The target was an RNA polymerase alpha subunit C-terminal domain-containing protein from Eubacteriales, possibly a single domain of it: MNIDILLKKLAKPAQRAIENEGITTMEQLSRYSEKEFSELHGIGKNAMNIIKEIMSENDVAFSDKK

The starting binder was a nanobody (VHH): QVQLQESGGGLVQAGGSLRLSCAAAGRTSSLRVTGWFRQAPGKEREFVGTMELSNGRTYYADSVKGRFIISRDNAKNTVYLQMNSLKPEDTAVYYCAATSRPLLTEKTADYWGQGTQVTVSS

Here is the predicted structure of the unmutated complex.
């Protein structure tokens, strides 16, 4: 699943954070734990809420790695 | 901090096999992902494949799936790239890279090796 549908819903700081990590697919995003992803610069509470909603809609989840 | 050294490159005929090694030295305990990129003359460096060091899970570019296999030897801090059924288009300088981040890309690589030439003749 391409990350573009997520990027379209995010503000520029969150878009840059995802791009700087090199994430281009939902599967790549799921390699992060929720905690470590939320700690990226540019990923705020609103961005996390949007990201989690879209991940749930696409049947993917953050890893359980700490 | 971490030094990566590739070895095993050379000249091989189409259809042949070659195994590359990436030996890591230094503070390697922080590394999460090690992998391989390649660059053919006049082209951008491209992803080949990676291994997550905690669980051994591997990921490959579509162009090499089923032909290339990443493995490791933890006792030697070494990751391997077994290249089978080689084609002339696999000709490139192969680079080992590593990162302490969850995803290894051109942007997230913390360490790069010097590269090793692989030439596949027809």
């Amino acid at each position: 699943m391409n990350i573009d549908i997520l990027l379209k819903k995010l503000a520029k700081p969150a878009q840059r954070a995802i791009e700087n990590e090199g994430i281009t697919t939902m599967e790549q995003l799921s390699r992060y734990s929720e905690k470590e992803f939320s700690e990226l610069h540019g990923i705020g509470k609103n961005a996390m809420n949007i990201i989690k909603e879209i991940m749930s809609e696409n049947d993917v989840a953050f890893s359980d790695k700490k | 901090q971490v030094q990566l050294q590739e070895s095993g490159g050379g000249l091989v005929q189409a259809g042949g096999s070659l195994r590359l090694s990436c030996a890591a030295a230094g503070r390697t305990s922080s590394l999460r992902v090690t992998g391989w990129f390649r660059q053919a003359p006049g082209k951008e460096r491209e992803f080949v494949g990676t291994m997550e060091l905690s669980n051994g899970r591997t990921y490959y570019a579509d162009s090499v799936k089923g032909r290339f296999i990443i493995s490791r030897d933890n006792a030697k801090n070494t990751v391997y790239l077994q290249m089978n059924s080689l084609k002339p288009e696999d000709t490139a300088v192969y680079y080992c890279a590593a990162t302490s981040r969850p995803l290894l890309t051109e942007k997230t690589a913390d360490y790069w090796g010097q590269g090793t030439q692989v030439t596949v003749s027809s």

The site comprised target N20, E21, E27, Q28, S30, R31, E36 and F37 in helices, and G22, I23, Y32 and L40 in loops. The nanobody met it mainly through CDR3, with further contacts from CDR1 and CDR2. All structures and binding outcomes here were computed, not measured.

Numbering is sequential along each chain, with no antibody scheme applied. Edited positions are always the binder's. Each variant was built on and compared with the incumbent, the best design up to that point.

## Variant 1: position 102

The edit was P to M at position 102 in CDR3, where the proline rested against target Y32. It was predicted to diminish binding, and the variant could not be placed reliably. In the starting loop, the rigid proline may have maintained a useful backbone shape.

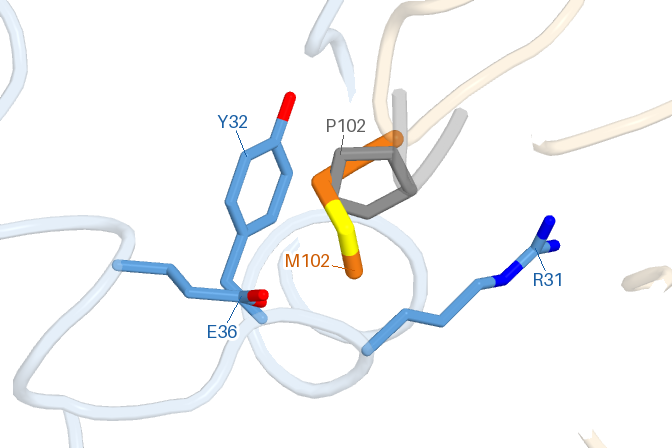
P to M at position 102 with target R31, Y32 and E36; close-ups show the old side chain gray, the new one orange and target residues blue. Only one of the repeated predictions is pictured each time, with dashes for its possible hydrogen bonds; some don't hold up in repeat predictions, and the text doesn't count them.

## Variant 2: position 59

Binder Y59 in CDR2, which lay against target R31, became D. The modelled interaction was essentially unchanged, and the incumbent stayed. The aspartate formed a salt bridge with target R31, but binder R57 also came near that arginine, so repulsion and lost aromatic contact may have cancelled the gain.

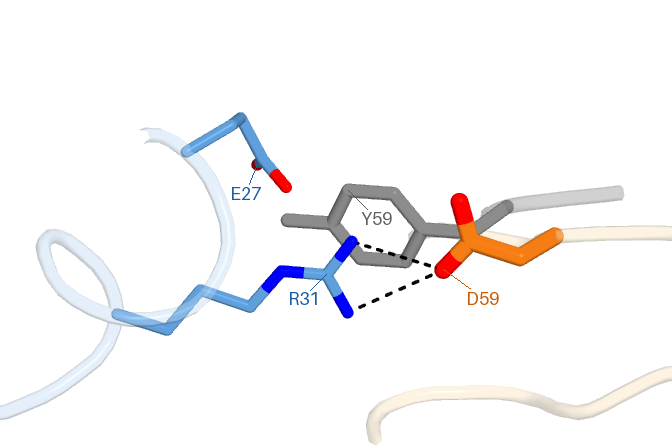
Y to D at position 59, with target E27 and R31.

## Variant 3: positions 52, 59, 101 and 108

The edits were E to Q at position 52, Y to F at 59, R to K at 101 and T to S at 108. Binder E52 had grazed target R31 and Y59 had leaned on it, while binder R101 formed a salt bridge with target E21 and T108 rested against that glutamate. The modelled interaction got weaker. The pose was uncertain, and no single edit could be blamed.

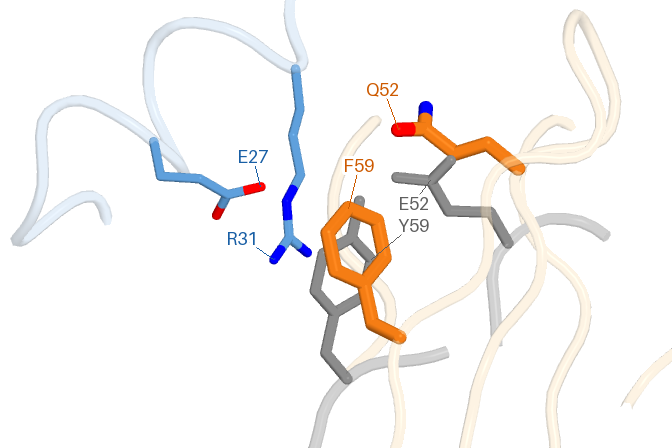
Y to F at position 59 and E to Q at 52, with target E27 and R31.

## Variant 4: position 102

P to H at position 102 put an imidazole in place of the proline beside target Y32. Predicted binding diminished, with no dependable pose. A polar ring apparently could not stand in for proline in this loop.

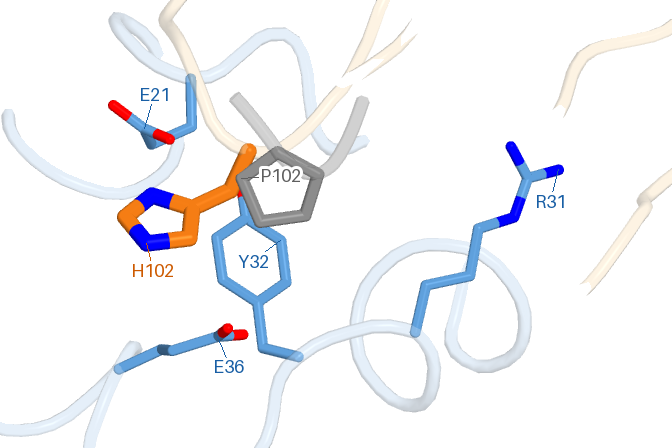
P to H at position 102, with target E21, R31, Y32 and E36.

## Variant 5: positions 54, 102, 103 and 107

This variant combined S to A at position 54, P to L at 102, L to F at 103 and K to R at 107. Binder S54 had no lasting contact, P102 met target Y32, L103 sat among target I23, Q28, R31 and Y32, and K107 hydrogen-bonded to the target's E19 backbone. The modelled interaction got much weaker, and the placement was unreliable. Crowding by phenylalanine was one possible cause, but it was not isolated.

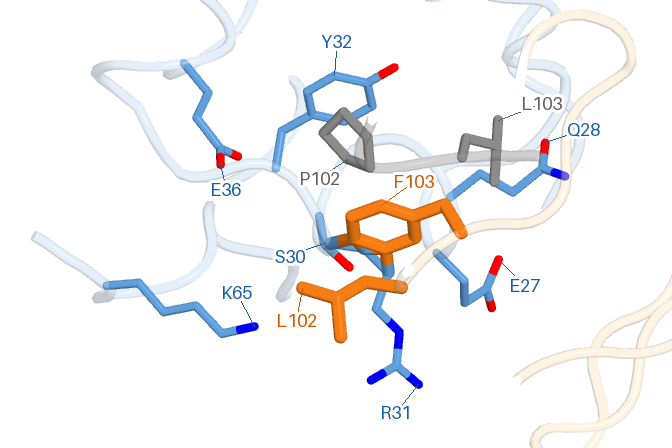
L to F at position 103 and P to L at 102, with target residues including Q28, R31, Y32 and E36.

## Variant 6: position 32

The edit was R to T at position 32 in CDR1, where the arginine formed a salt bridge with target E36. It was predicted to diminish binding sharply, and no trustworthy pose emerged. Short, neutral threonine probably could not replace a long side chain reaching an acidic partner.

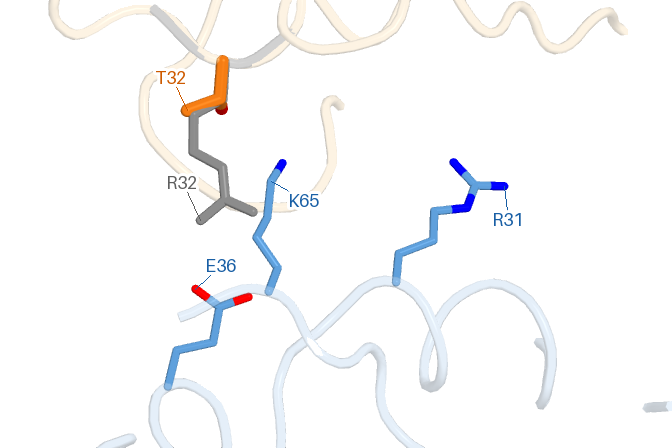
R to T at position 32, laid onto the incumbent's pose, with target R31, E36 and K65.

## Variant 7: positions 32, 54, 59 and 102

The edits were R to Y at position 32, S to D at 54, Y to D at 59 and P to L at 102. The old residues at 32, 59 and 102 had engaged target E36, R31 and Y32, respectively, while the serine had no regular partner. The modelled interaction got far weaker, leaving the pose unresolved. This fitted a need for the CDR1 arginine, although the other edits may have contributed.

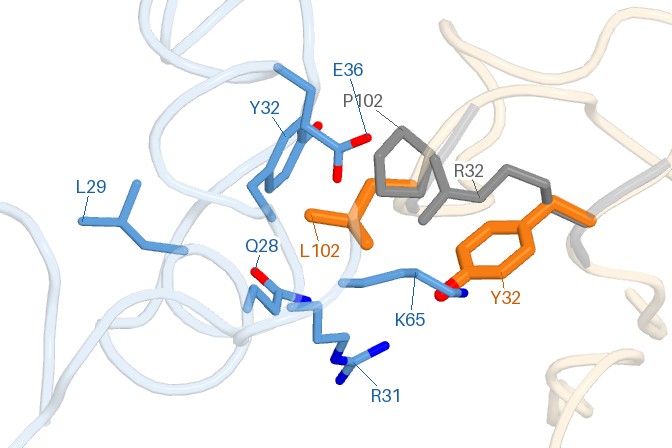
P to L at position 102 and R to Y at 32, laid onto the incumbent's pose, with target residues including R31, Y32 and E36.

## Variant 8: position 59

Y to H at position 59 exchanged the ring lying against target R31. Predicted binding held about level, so the incumbent was retained. Histidine kept that contact and added a hydrogen bond to the arginine, suggesting that an extra polar contact here brought little net benefit.

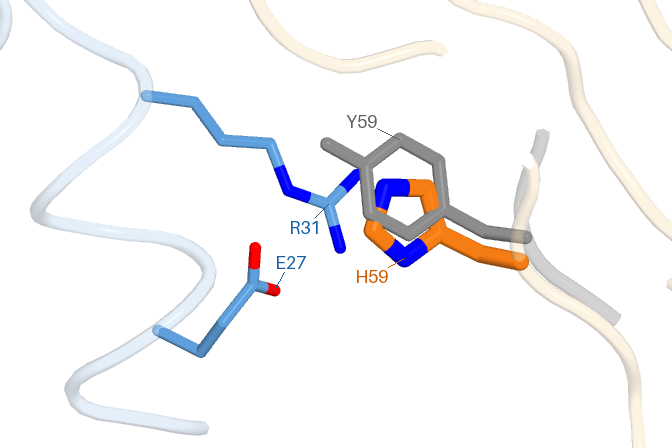
Y to H at position 59, with target E27 and R31.

## Variant 9: positions 54, 101, 102 and 108

This variant carried S to R at position 54, R to H at 101, P to Q at 102 and T to I at 108. Binder R101 and T108 had contacted target E21, P102 had met target Y32, and S54 had no consistent contact. Together the edits were predicted to diminish binding greatly. The pose was uncertain; losing the charge at 101 was one plausible contributor among several.

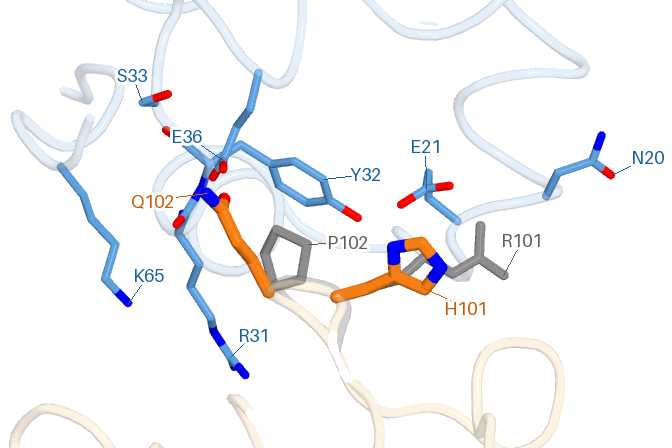
P to Q at position 102 and R to H at 101, laid onto the incumbent's pose, with target residues including E21, R31, Y32 and E36.

## Variant 10: position 102

P to L at position 102 was tested alone, replacing the proline against target Y32. The modelled interaction weakened, and the binder had no reliable placement. Hydrophobic bulk by itself seemed not to compensate for proline in the starting loop.

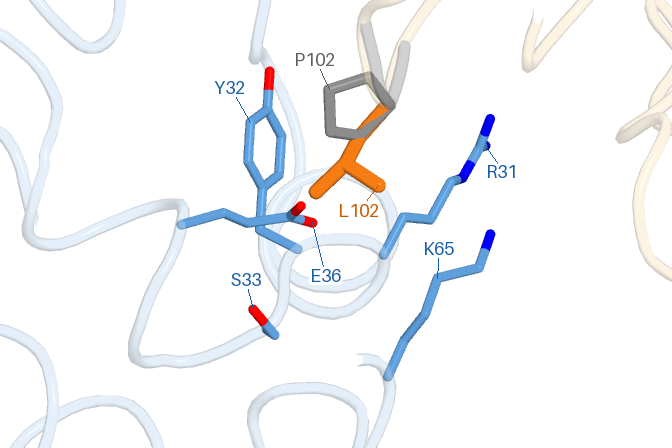
P to L at position 102, laid onto the incumbent's pose, with target residues including R31, Y32 and E36.

## Variant 11: position 100

The edit was S to R at position 100, a CDR3 site without a persistent target contact. Predicted binding was about the same, and the edit was not kept. The arginine found no steady partner either, which probably explained the indifference.

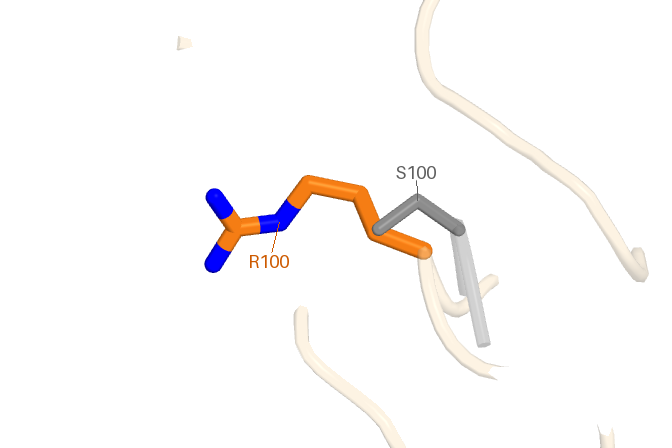
S to R at position 100, with no target residue close enough to be drawn.

## Variant 12: positions 52, 101, 102 and 103

The edits were E to Q at position 52, R to K at 101, P to M at 102 and L to I at 103. In that order, the old residues had brushed target R31, formed a salt bridge with target E21, rested on target Y32, and nestled among target I23, Q28, R31 and Y32. The combination was predicted to boost binding and became the incumbent.

Binder Q52 still only brushed target R31, while K101 kept the salt bridge and also lay against target E21. Binder M102 contacted target R31 and Y32, I103 met target G22, Q28 and R31, and T108 loosened from target E21. Because methionine alone had fared worse, the edits probably worked together to reseat CDR3.

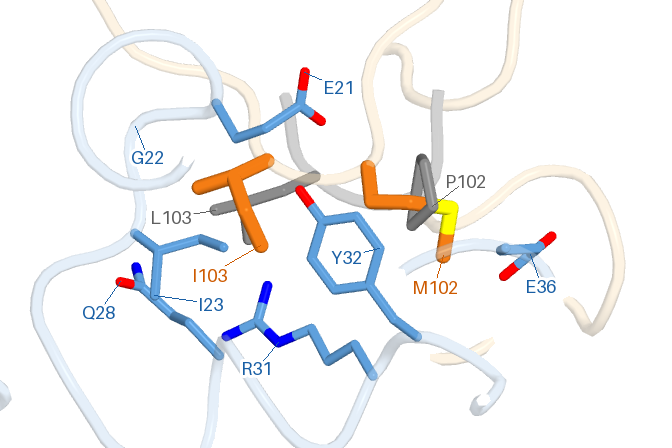
L to I at position 103 and P to M at 102, with target residues including G22, Q28, R31 and Y32.

## Variant 13: positions 57, 101, 103 and 105

This variant combined R to W at position 57, K to L at 101, I to L at 103 and T to I at 105. Binder R57 and T105 had only skimmed target E27 and G22, respectively; K101 paired with target E21, and I103 contacted target G22, Q28 and R31. The modelled interaction got much weaker, with no credible pose. Lost charge or altered loop shape could have been responsible.

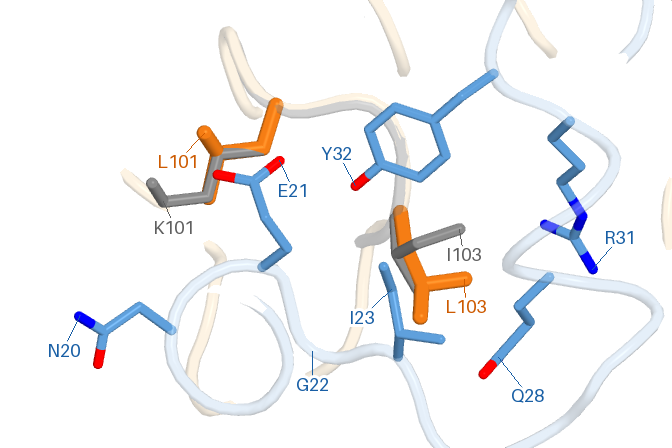
I to L at position 103 and K to L at 101, laid onto the incumbent's pose, with target residues including E21, G22, Q28 and R31.

## Variant 14: position 102

M to K at position 102 replaced the side chain lying across target R31 and Y32. Predicted binding diminished steeply, and the pose became uncertain. Lysine resembles methionine in length, so its positive charge near target R31 was a likely cause.

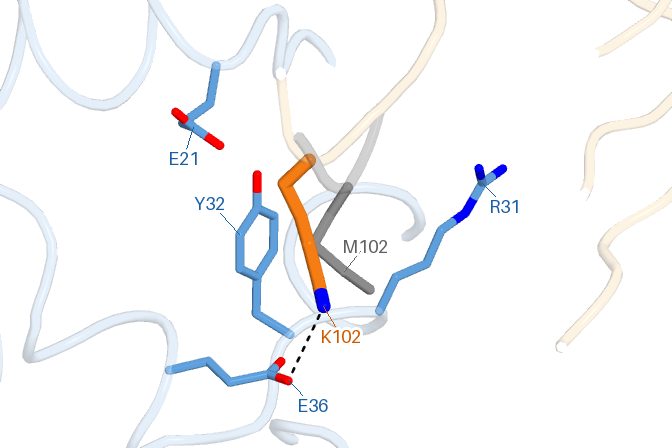
M to K at position 102, with target E21, R31, Y32 and E36.

## Variant 15: position 108

The edit was T to V at position 108, where the threonine lightly touched target N20, E21 and G22. The modelled interaction got far weaker, and the binder could not be positioned with confidence. Such marginal contacts did not explain the loss, though the hydroxyl may have supported the loop.

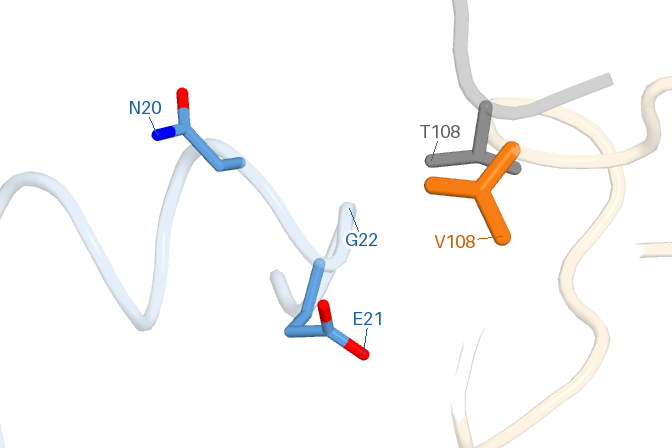
T to V at position 108, with target N20, E21 and G22.

## Variant 16: position 103

I to L at position 103 restored the starting residue, replacing the isoleucine against target G22, Q28 and R31. This was predicted to diminish binding severely and gave no reliable pose. Since leucine had served in the starting design, isoleucine's branching near the backbone probably suited the edited loop in particular.

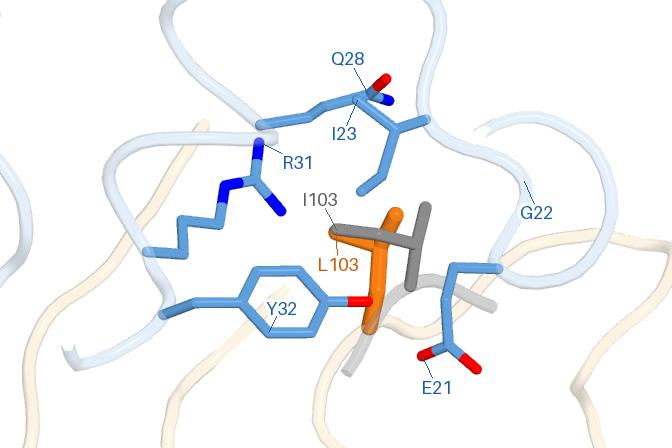
I to L at position 103, with target residues including G22, I23, Q28 and R31.

## Variant 17: position 59

Y to F at position 59 removed the hydroxyl from the ring against target R31. The modelled interaction got much stronger, and the variant became the incumbent.

Phenylalanine stayed against target R31, while binder Q52 gained a hydrogen bond to that residue's backbone and contact with target Y32. Binder R32 switched its salt bridge from target E36 to E21, binder K101 lost its own, and M102 left target R31. Removing the hydroxyl may have let the interface settle differently. The same edit had been part of the weaker variant 3, so its benefit probably depended on the surrounding residues.

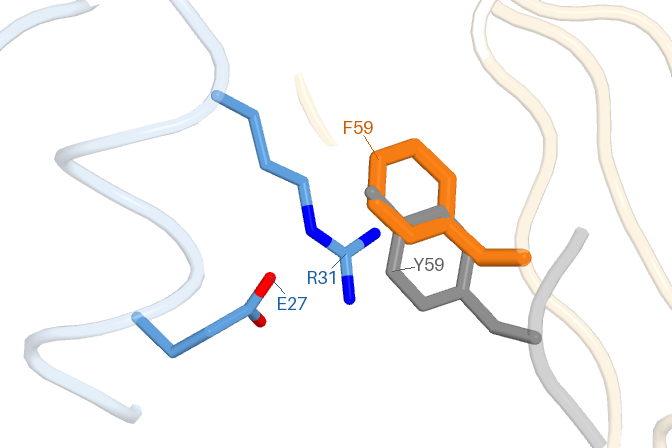
Y to F at position 59, with target E27 and R31.

## Variant 18: position 33

The edit was V to A at position 33 in CDR1, where the valine just reached target Y32. A large drop in binding was predicted. Alanine made no lasting contact, binder Q52 lost its hold on target R31 and Y32, and binder R32 lost its salt bridge to target E21. Binder K101 regained that pairing and I103 met target Y32, apparently without compensating. The valine probably braced its neighbors.

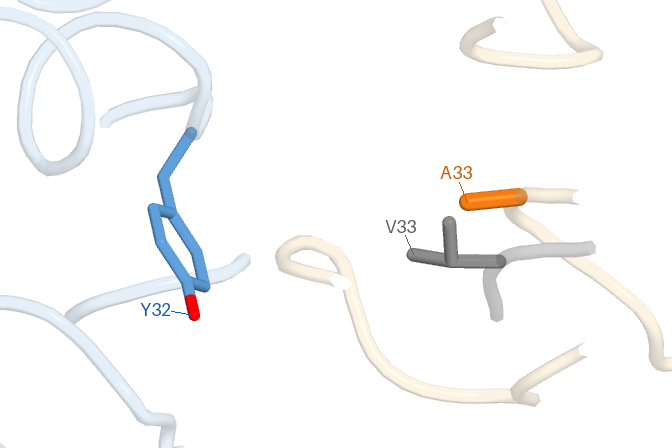
V to A at position 33, with target Y32.

## Variant 19: position 50

T to E at position 50 changed a CDR2 residue that had no stable target contact. It was predicted to boost binding, and the variant became the incumbent. The glutamate formed a salt bridge with target R31, and binder Q52 gained a hydrogen bond to target Y32. Binder R32 lost its pairing with target E21, and K101 its contact with target N20. An acid here probably helped by complementing target R31 while leaving the ring at 59 in place.

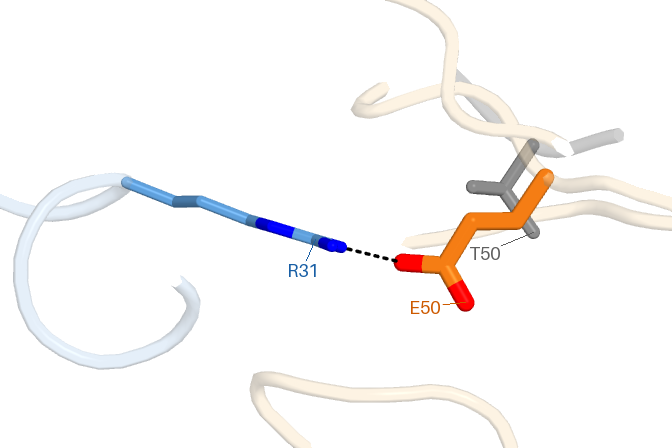
T to E at position 50, with target R31.

## The final design

Variant 19 was the best overall, with a confidently modelled interface and far stronger predicted binding than the start. It carried E50, Q52, F59, K101, M102 and I103.

Its sequence was: QVQLQESGGGLVQAGGSLRLSCAAAGRTSSLRVTGWFRQAPGKEREFVGEMQLSNGRTFYADSVKGRFIISRDNAKNTVYLQMNSLKPEDTAVYYCAATSKMILTEKTADYWGQGTQVTVSS

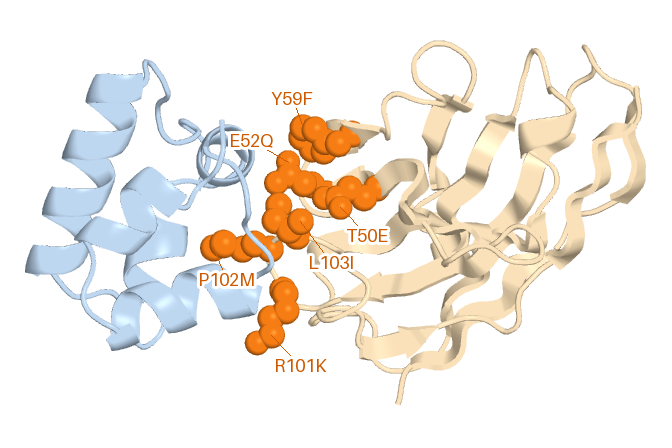
The whole final complex, with the target pale blue, the binder pale orange and side chains that differ from the start as orange spheres.

## What the predictions favored

Around target R31, the predictions favored an acid at binder position 50 and a nonpolar ring at 59. Between them, glutamine at 52 hydrogen-bonded to the target's R31 backbone and to target Y32. Arginine at binder position 32 supplied a salt bridge, with target E36 in the final model.

In CDR3, they favored K101, M102 and I103 as a set. Binder K101 lay against target E21, and flexible, uncharged M102 spread over target E21, Y32, E36, F37 and L40. Branched I103 fitted against target G22, I23, Q28 and R31. Backbone hydrogen bonds tied M102 to target E21 and Y32, and I103 to the target's E21 backbone.

The predictions argued against removing the arginine at binder position 32, placing lysine at 102, returning to leucine at 103 in the edited loop, or replacing the starting proline without accompanying edits. They also favored keeping binder V33 and T108, whose light contacts understated the modelled cost of changing them.